A nanobody against a DUF1904 domain-containing protein from Eubacteriales

The surface this nanobody covered was largely helical, with acidic side chains, lysines and small hydrophobic residues lying close together. The structures and binding outcomes described here were all computed, and none came from an assay.

Target sequence: MPHIIFRGIDVADVKEIEKPMVQEISSIVNCPVDHFTVEWTPTLFISGGVENTGGYPFVTINWFKRSRDQQDDVAKVVTKIVLDLGYSDVCVYFNELDPTAYYENGVHY

Starting nanobody: QVQLQESGGGLVQAGGSLRLSCAVSGITSEIDRTYWYRQAPGKQRELVAIIFSTGRTYYADSAKGRFTISRDNTKNTVYLQMDNLKPEDTAVYYCNAFADLVSYWGQGTQVTVSS

Predicted starting complex, target first:
Amino acid sequence: MPHIIFRGIDVADVKEIEKPMVQEISSIVNCPVDHFTVEWTPTLFISGGVENTGGYPFVTINWFKRSRDQQDDVAKVVTKIVLDLGYSDVCVYFNELDPTAYYENGVHY
Amino acid sequence: QVQLQESGGGLVQAGGSLRLSCAVSGITSEIDRTYWYRQAPGKQRELVAIIFSTGRTYYADSAKGRFTISRDNTKNTVYLQMDNLKPEDTAVYYCNAFADLVSYWGQGTQVTVSS
């Protein structure tokens, strides 16, 4: 159930990388591929009062806690696949979800 | 200069076998993992197999039981043995080596499986 959100990257690029990215992350965290969501958020970056400048790929991963080794490996994988597309920078950030605050069909973990 | 050279692709009848090779030269740091990807016309590129520096392997569901990834460290070469090939395995197969946060890609080798 990791929720992966992309900003600062073209939606066509997200469509291209989604499948192989989820395949590899699934193997790292022992989570079935159909438990993942991959989202794209249109974002206008503002710098110096100018729209759509000063941005870079920013990837947020919302998940239940994993080991530091798994987290580092996932960050490495996401970094690799984004840079392979030709972006010069990428930031990956992990949000640890509280299972007791996460409700699926009205029932929390 | 870093080079990844895939070889071993070609035309094969369904039920047949091919062995793909990925020869790596020019990488001085340890290769963390080596991938085989494939992409059929009009489809997303998909992961086929990984071999890690530790020797651990991963196979996508489409490859399990039919494909075997292996490495010969003396030749700095990674192999993909593909058995019991099916027409749906027809694709360009790409080798990808990842070392020290740098990704190196081969140009791909065509595999065509006829019915």

Numbering runs sequentially along each chain, with no antibody scheme. At the start, binder R33 in CDR1 formed salt bridges with target E24 and D73 but lay near the like-charged K76, which paired with binder D32. In CDR2, Y58 rested on target S27. In CDR3, F98 lay against target K76 and K80, and S103 hydrogen-bonded to target D84. Each round made swaps in the best design so far, the parent sequence.

R33Y with F52T: a better predicted binder. Y33 gave up the arginine's salt bridges, hydrogen-bonding to target D73 and leaning on D73 and K76. In CDR2, T52 grazed D73, where phenylalanine had made no steady contact. The pose shifted, and framework Y37 took over from binder Y35 in bonding to target E24. Removing a positive charge beside K76 may have helped, though neither swap was tested alone. Both were carried forward.

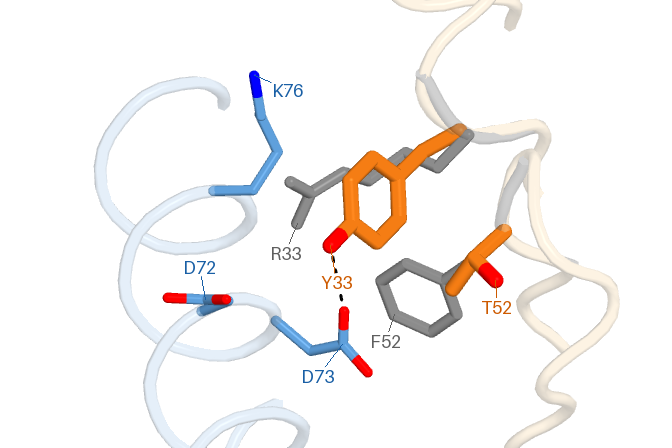
R33Y and F52T near target D72, D73 and K76, with the old binder laid onto the new pose, old side chains gray, new ones orange and target residues blue. Each close-up shows one of several predicted models, with close polar atoms joined by dashes; only those that persist from model to model count as bonds in the text.

The Y58L and F98Q mutant was expected to bind far less avidly than the parent sequence, and could not be placed reliably. Y58 had covered target S27, I28 and D73 while hydrogen-bonding to D73, and F98 had lain against K76 and K80. Losing both rings probably removed too much contact surface.

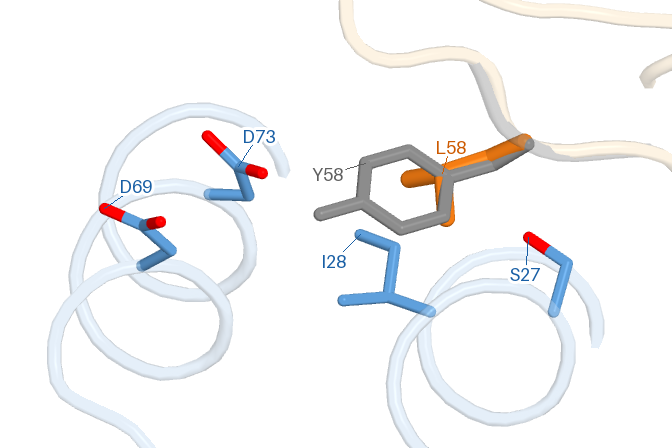
Y58L with target S27, I28, D69 and D73, the variant laid onto the earlier pose.

Together, Y33E, R56K and Y59S hurt predicted binding. E33 still touched target K76 but replaced the hydrogen bond to D73 with a likely repulsion. In CDR2, K56 kept the arginine's salt bridges to target D69 and D73, though not its snug fit against D69. S59 made a backbone hydrogen bond to target S27, which the tyrosine had only brushed.

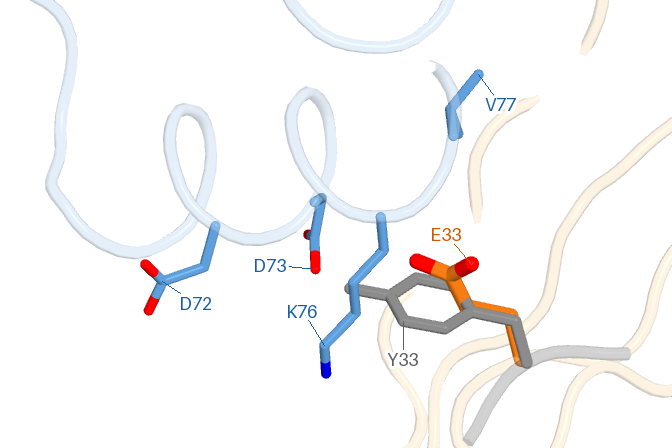
Y33E beside target D72, D73, K76 and V77.

For D32M with F98Y, the prediction was a large loss, with no dependable binding geometry. Methionine could not reproduce the salt bridge from D32 to target K76, and tyrosine added a hydroxyl to the ring lying on K76 and K80. Either could have been responsible.

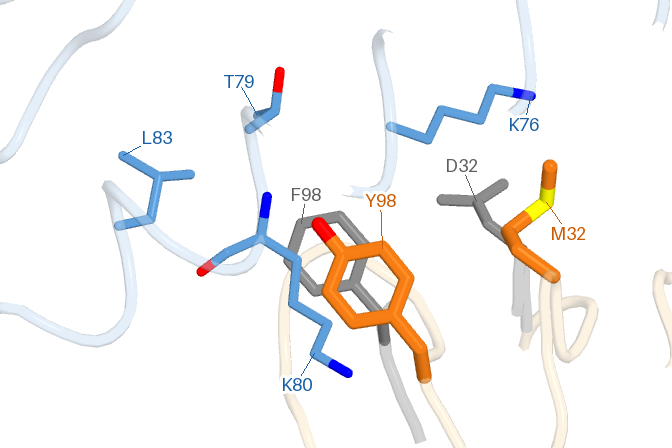
F98Y and D32M with target K76, T79, K80 and L83.

With I50A and L101Y introduced, modelled binding weakened sharply and the arrangement became uncertain. In CDR2, I50 had lightly touched target S27, I28 and V77, while L101 in CDR3 had sat against target L83. Alanine may have left a hollow, or tyrosine may have crowded the leucine pairing.

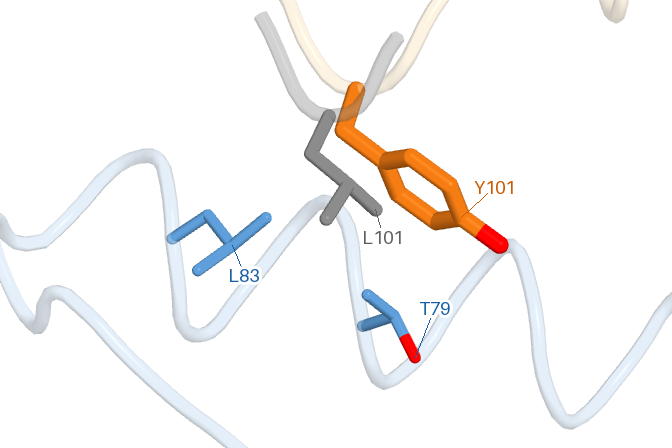
L101Y beside target T79 and L83.

Y58N with S103K: a much worse predicted binder, again without a trustworthy placement. Asparagine was presumably too small to span target S27, I28 and D73 as the tyrosine had. Lysine, replacing the serine bonded to target D84, offered a complementary charge, but that did not rescue the pair.

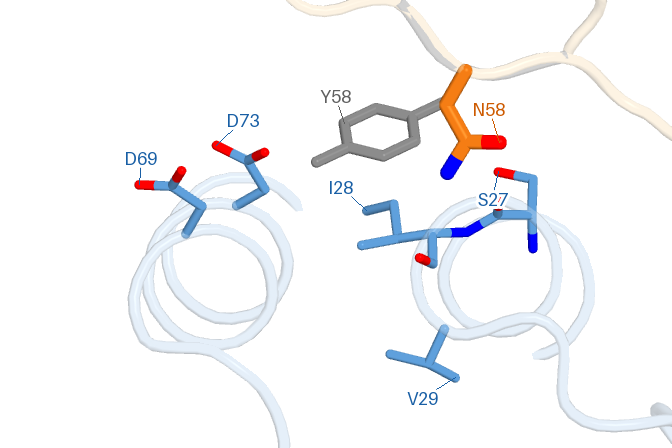
Y58N with target S27, I28, V29, D69 and D73, the variant laid onto the earlier pose.

The D32E, Y33F and T52D mutant was predicted to bind far less avidly. E32 retained the salt bridge to target K76, and F33 traded the hydrogen bond to D73 for contact with V77. D52 pressed a carboxylate against target D73, which threonine had only skimmed, making repulsion a plausible cause. Framework Q44 also lost its contacts with target E16 and P20.

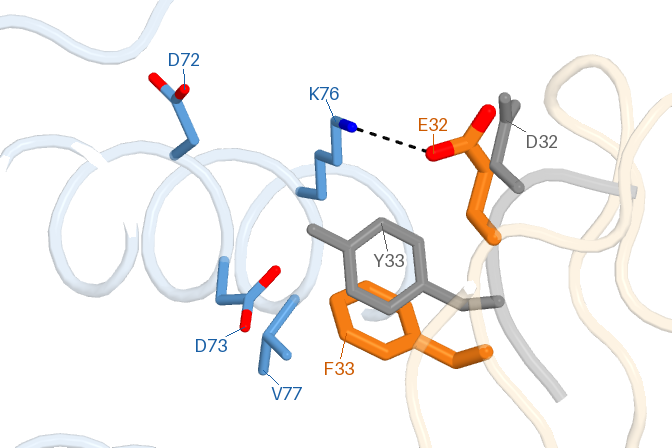
Y33F and D32E with target D72, D73, K76 and V77.

Pairing Y33F with T54E helped predicted binding. F33 again lost the hydroxyl's bond and lay across target D73, K76 and V77, a patch whose valine and lysine stem should suit a nonpolar group. Position 54 in CDR2 made no steady contact before or after, so the contacts did not explain its part. The result suggested that the previous loss came from D32E or T52D. Y33F and T54E joined the parent sequence.

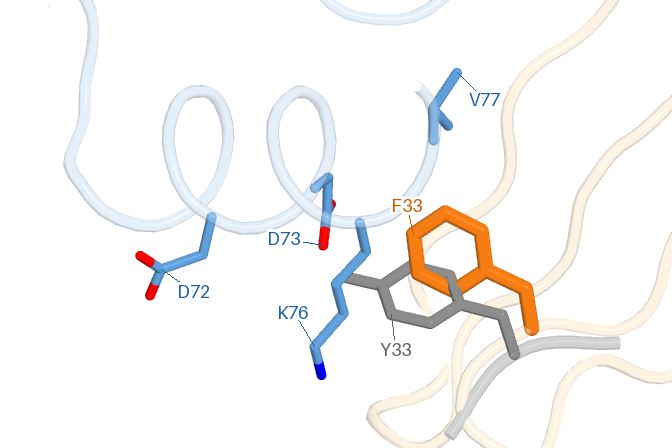
Y33F with target D72, D73, K76 and V77.

The computed result for R56K with F98D was a large loss, and no reliable complex emerged. R56 had bridged target D69 and D73, and F98 had rested on K80. Lysine had preserved those bridges earlier, so suspicion fell more on aspartate, which could not replace a ring against the lysine's hydrocarbon stem.

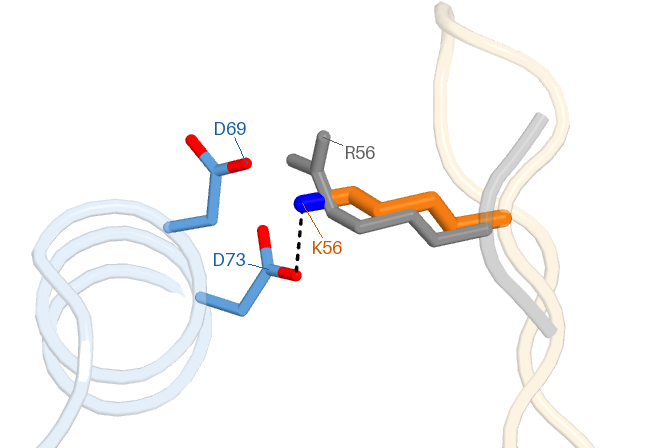
R56K beside target D69 and D73.

When Y58W and S103T were introduced, predicted binding fell steeply. W58 still covered target S27, I28 and D73, but hydrogen-bonded to the S27 backbone instead of D73. T103 kept its bond to target D84 and added contact there. Framework Y37 lost its bonds to target E24 and K80, while binder Y35 gained one to E24, hinting that the extra bulk had reseated the nanobody.

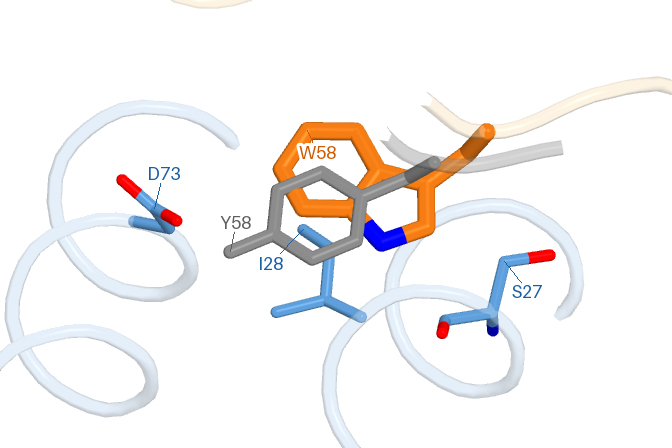
Y58W with target S27, I28 and D73.

R56Y with F98W: a far worse binder in the prediction. Y56 hydrogen-bonded to target D69 but gave up the salt bridges to D69 and D73. W98 spread beyond target K80 onto K76 and T79, while binder Y37 lost its bond to K80. Removing the positive charge between two aspartates seemed the likelier cost.

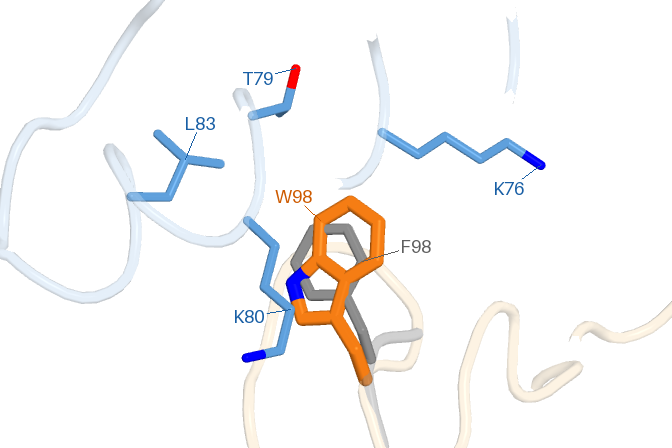
F98W with target K76, T79, K80 and L83.

The Y58R and F98S mutant was expected to bind much less avidly, and its position was unresolved. Arginine might have paired with target D73, but lacked the tyrosine's ring for S27 and I28. Serine likewise offered little to cover target K80.

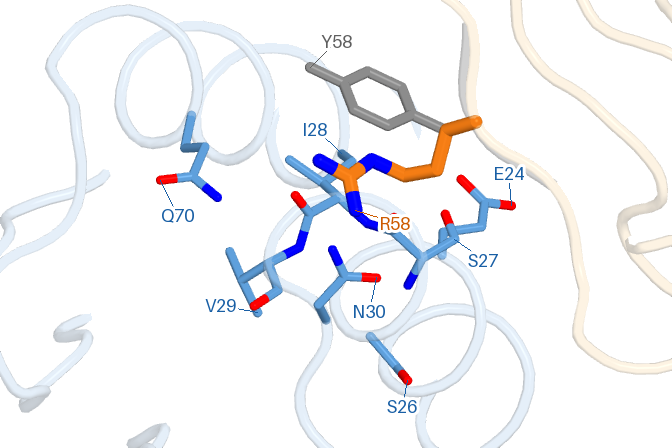
Y58R with target E24, S26, S27, I28, V29, N30 and Q70, the variant laid onto the earlier pose.

In combination, F33G and Y59R neither helped nor hurt predicted binding appreciably. Glycine abandoned the contacts with target D73, K76 and V77, but binder Y35 reached V77 and I50 settled against target I28. R59 gained a backbone hydrogen bond to target S27, and binder K64 bonded to target N30. These additions may have offset the missing ring. The parent sequence was retained.

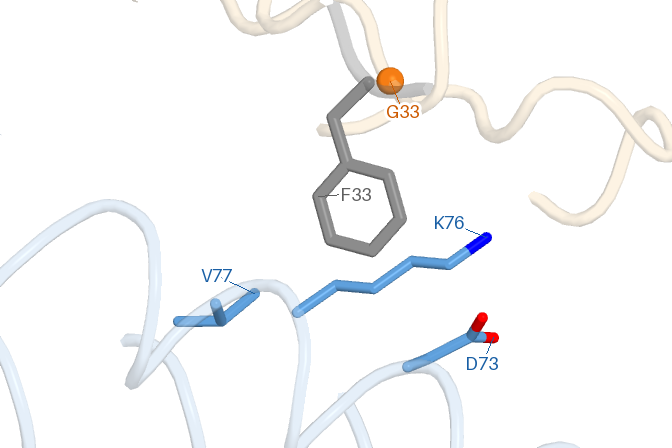
F33G beside target D73, K76 and V77.

The prediction for D32W with T52H was a loss. W32 still touched target K76, without the salt bridge, while H52 turned a glancing contact with D73 into a hydrogen bond. Binder Y37 eased away from target E24, and Q44 lost its bond to the E16 backbone. The new bond apparently did not repay these losses.

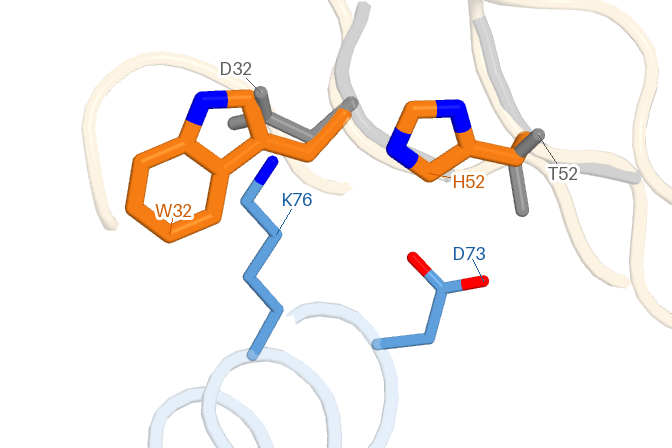
D32W and T52H with target D73 and K76.

Introducing F33W and L101V greatly weakened modelled binding. W33 touched the same target D73, K76 and V77, and V101 still met L83. Binder F98 gained contact with K76 and Y37 loosened against E24, but such small changes did not explain so large a drop.

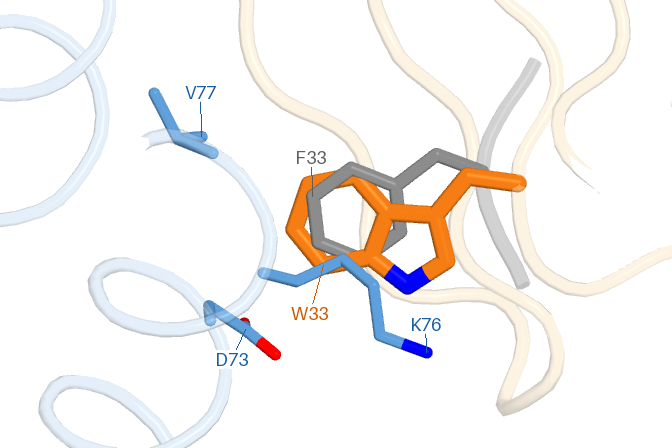
F33W with target D73, K76 and V77.

F98I with S103F: a much poorer predicted binder, with no convincing placement. Isoleucine replaced the flat ring on target K80 with a branched group, and phenylalanine lacked the hydroxyl that had bonded to target D84. Both changes plausibly undermined CDR3.

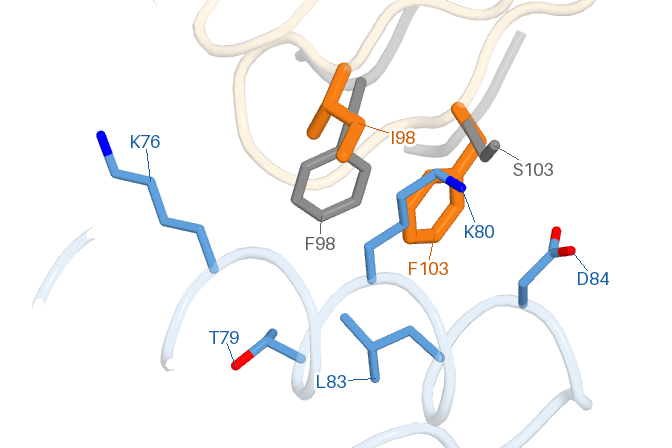
S103F and F98I with target K76, T79, K80, L83 and D84.

The E30I, F33L and F98W mutant was expected to bind more avidly than the parent sequence. L33 left target D73, kept K76 and V77, and reached K80, while W98 extended from K80 onto T79. Position 30 in CDR1 had no steady contact in either form. Binder Y35 and I50 closed onto target E24, although Y37 drew back and D32 lost its salt bridge to K76. The smaller leucine and larger tryptophan may have fitted well together, though no swap could be credited alone. All three were kept.

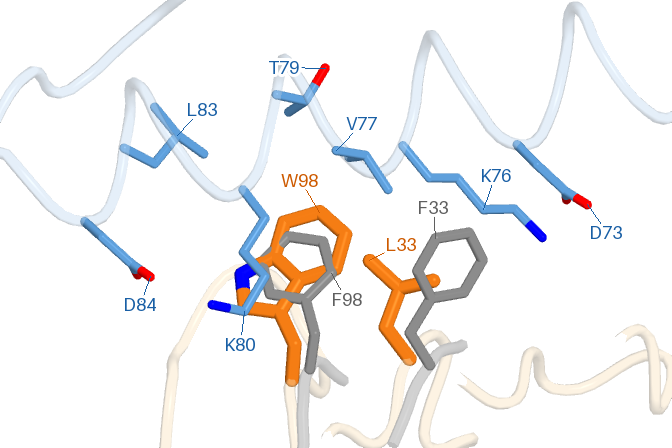
F33L and F98W with target D73, K76, V77, T79, K80, L83 and D84.

Combining L33Y with R56Q hurt predicted binding severely and left the geometry in doubt. Glutamine could not form the arginine's salt bridges with target D69 and D73. Tyrosine had been accommodated earlier, but might now have crowded W98 where leucine had touched K76, V77 and K80.

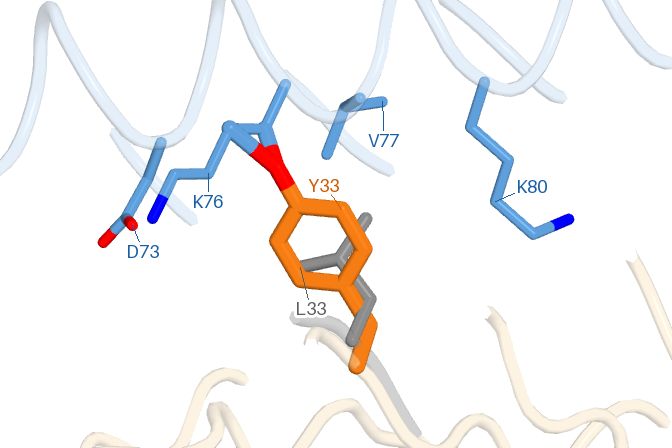
L33Y with target D73, K76, V77 and K80.

The best design overall carried E30I, R33L, F52T, T54E and F98W relative to the start, and was predicted to bind far better, with a confidently modelled interface. In that model, binder E54 formed a salt bridge with target K76, despite lying near D73.

Final nanobody: QVQLQESGGGLVQAGGSLRLSCAVSGITSIIDLTYWYRQAPGKQRELVAIITSEGRTYYADSAKGRFTISRDNTKNTVYLQMDNLKPEDTAVYYCNAWADLVSYWGQGTQVTVSS

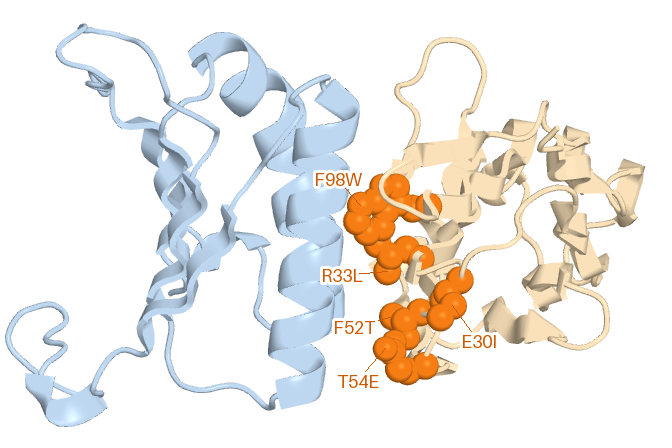
The whole final complex, target pale blue and binder pale orange, with side chains that differ from the start as orange spheres.

Since swaps always came in groups, the preferences at single positions remained inferences. The predictions favored arginine at binder position 56 for target D69 and D73, and tyrosine at 58 to cover S27 and I28 while bonding to D73. They favored phenylalanine or, with suitable neighbors, tryptophan at 98 over target K80, and an uncharged, moderately sized residue at 33 near K76 and V77, although glycine was tolerated in one combination. Binder Y35 on target E24, L101 on L83 and a small serine bonded to D84 at 103 completed the core. They argued against acids at binder 33 or 52, directly facing target D73, against removing the charge at 56, and against giving up the rings at 58 and 98.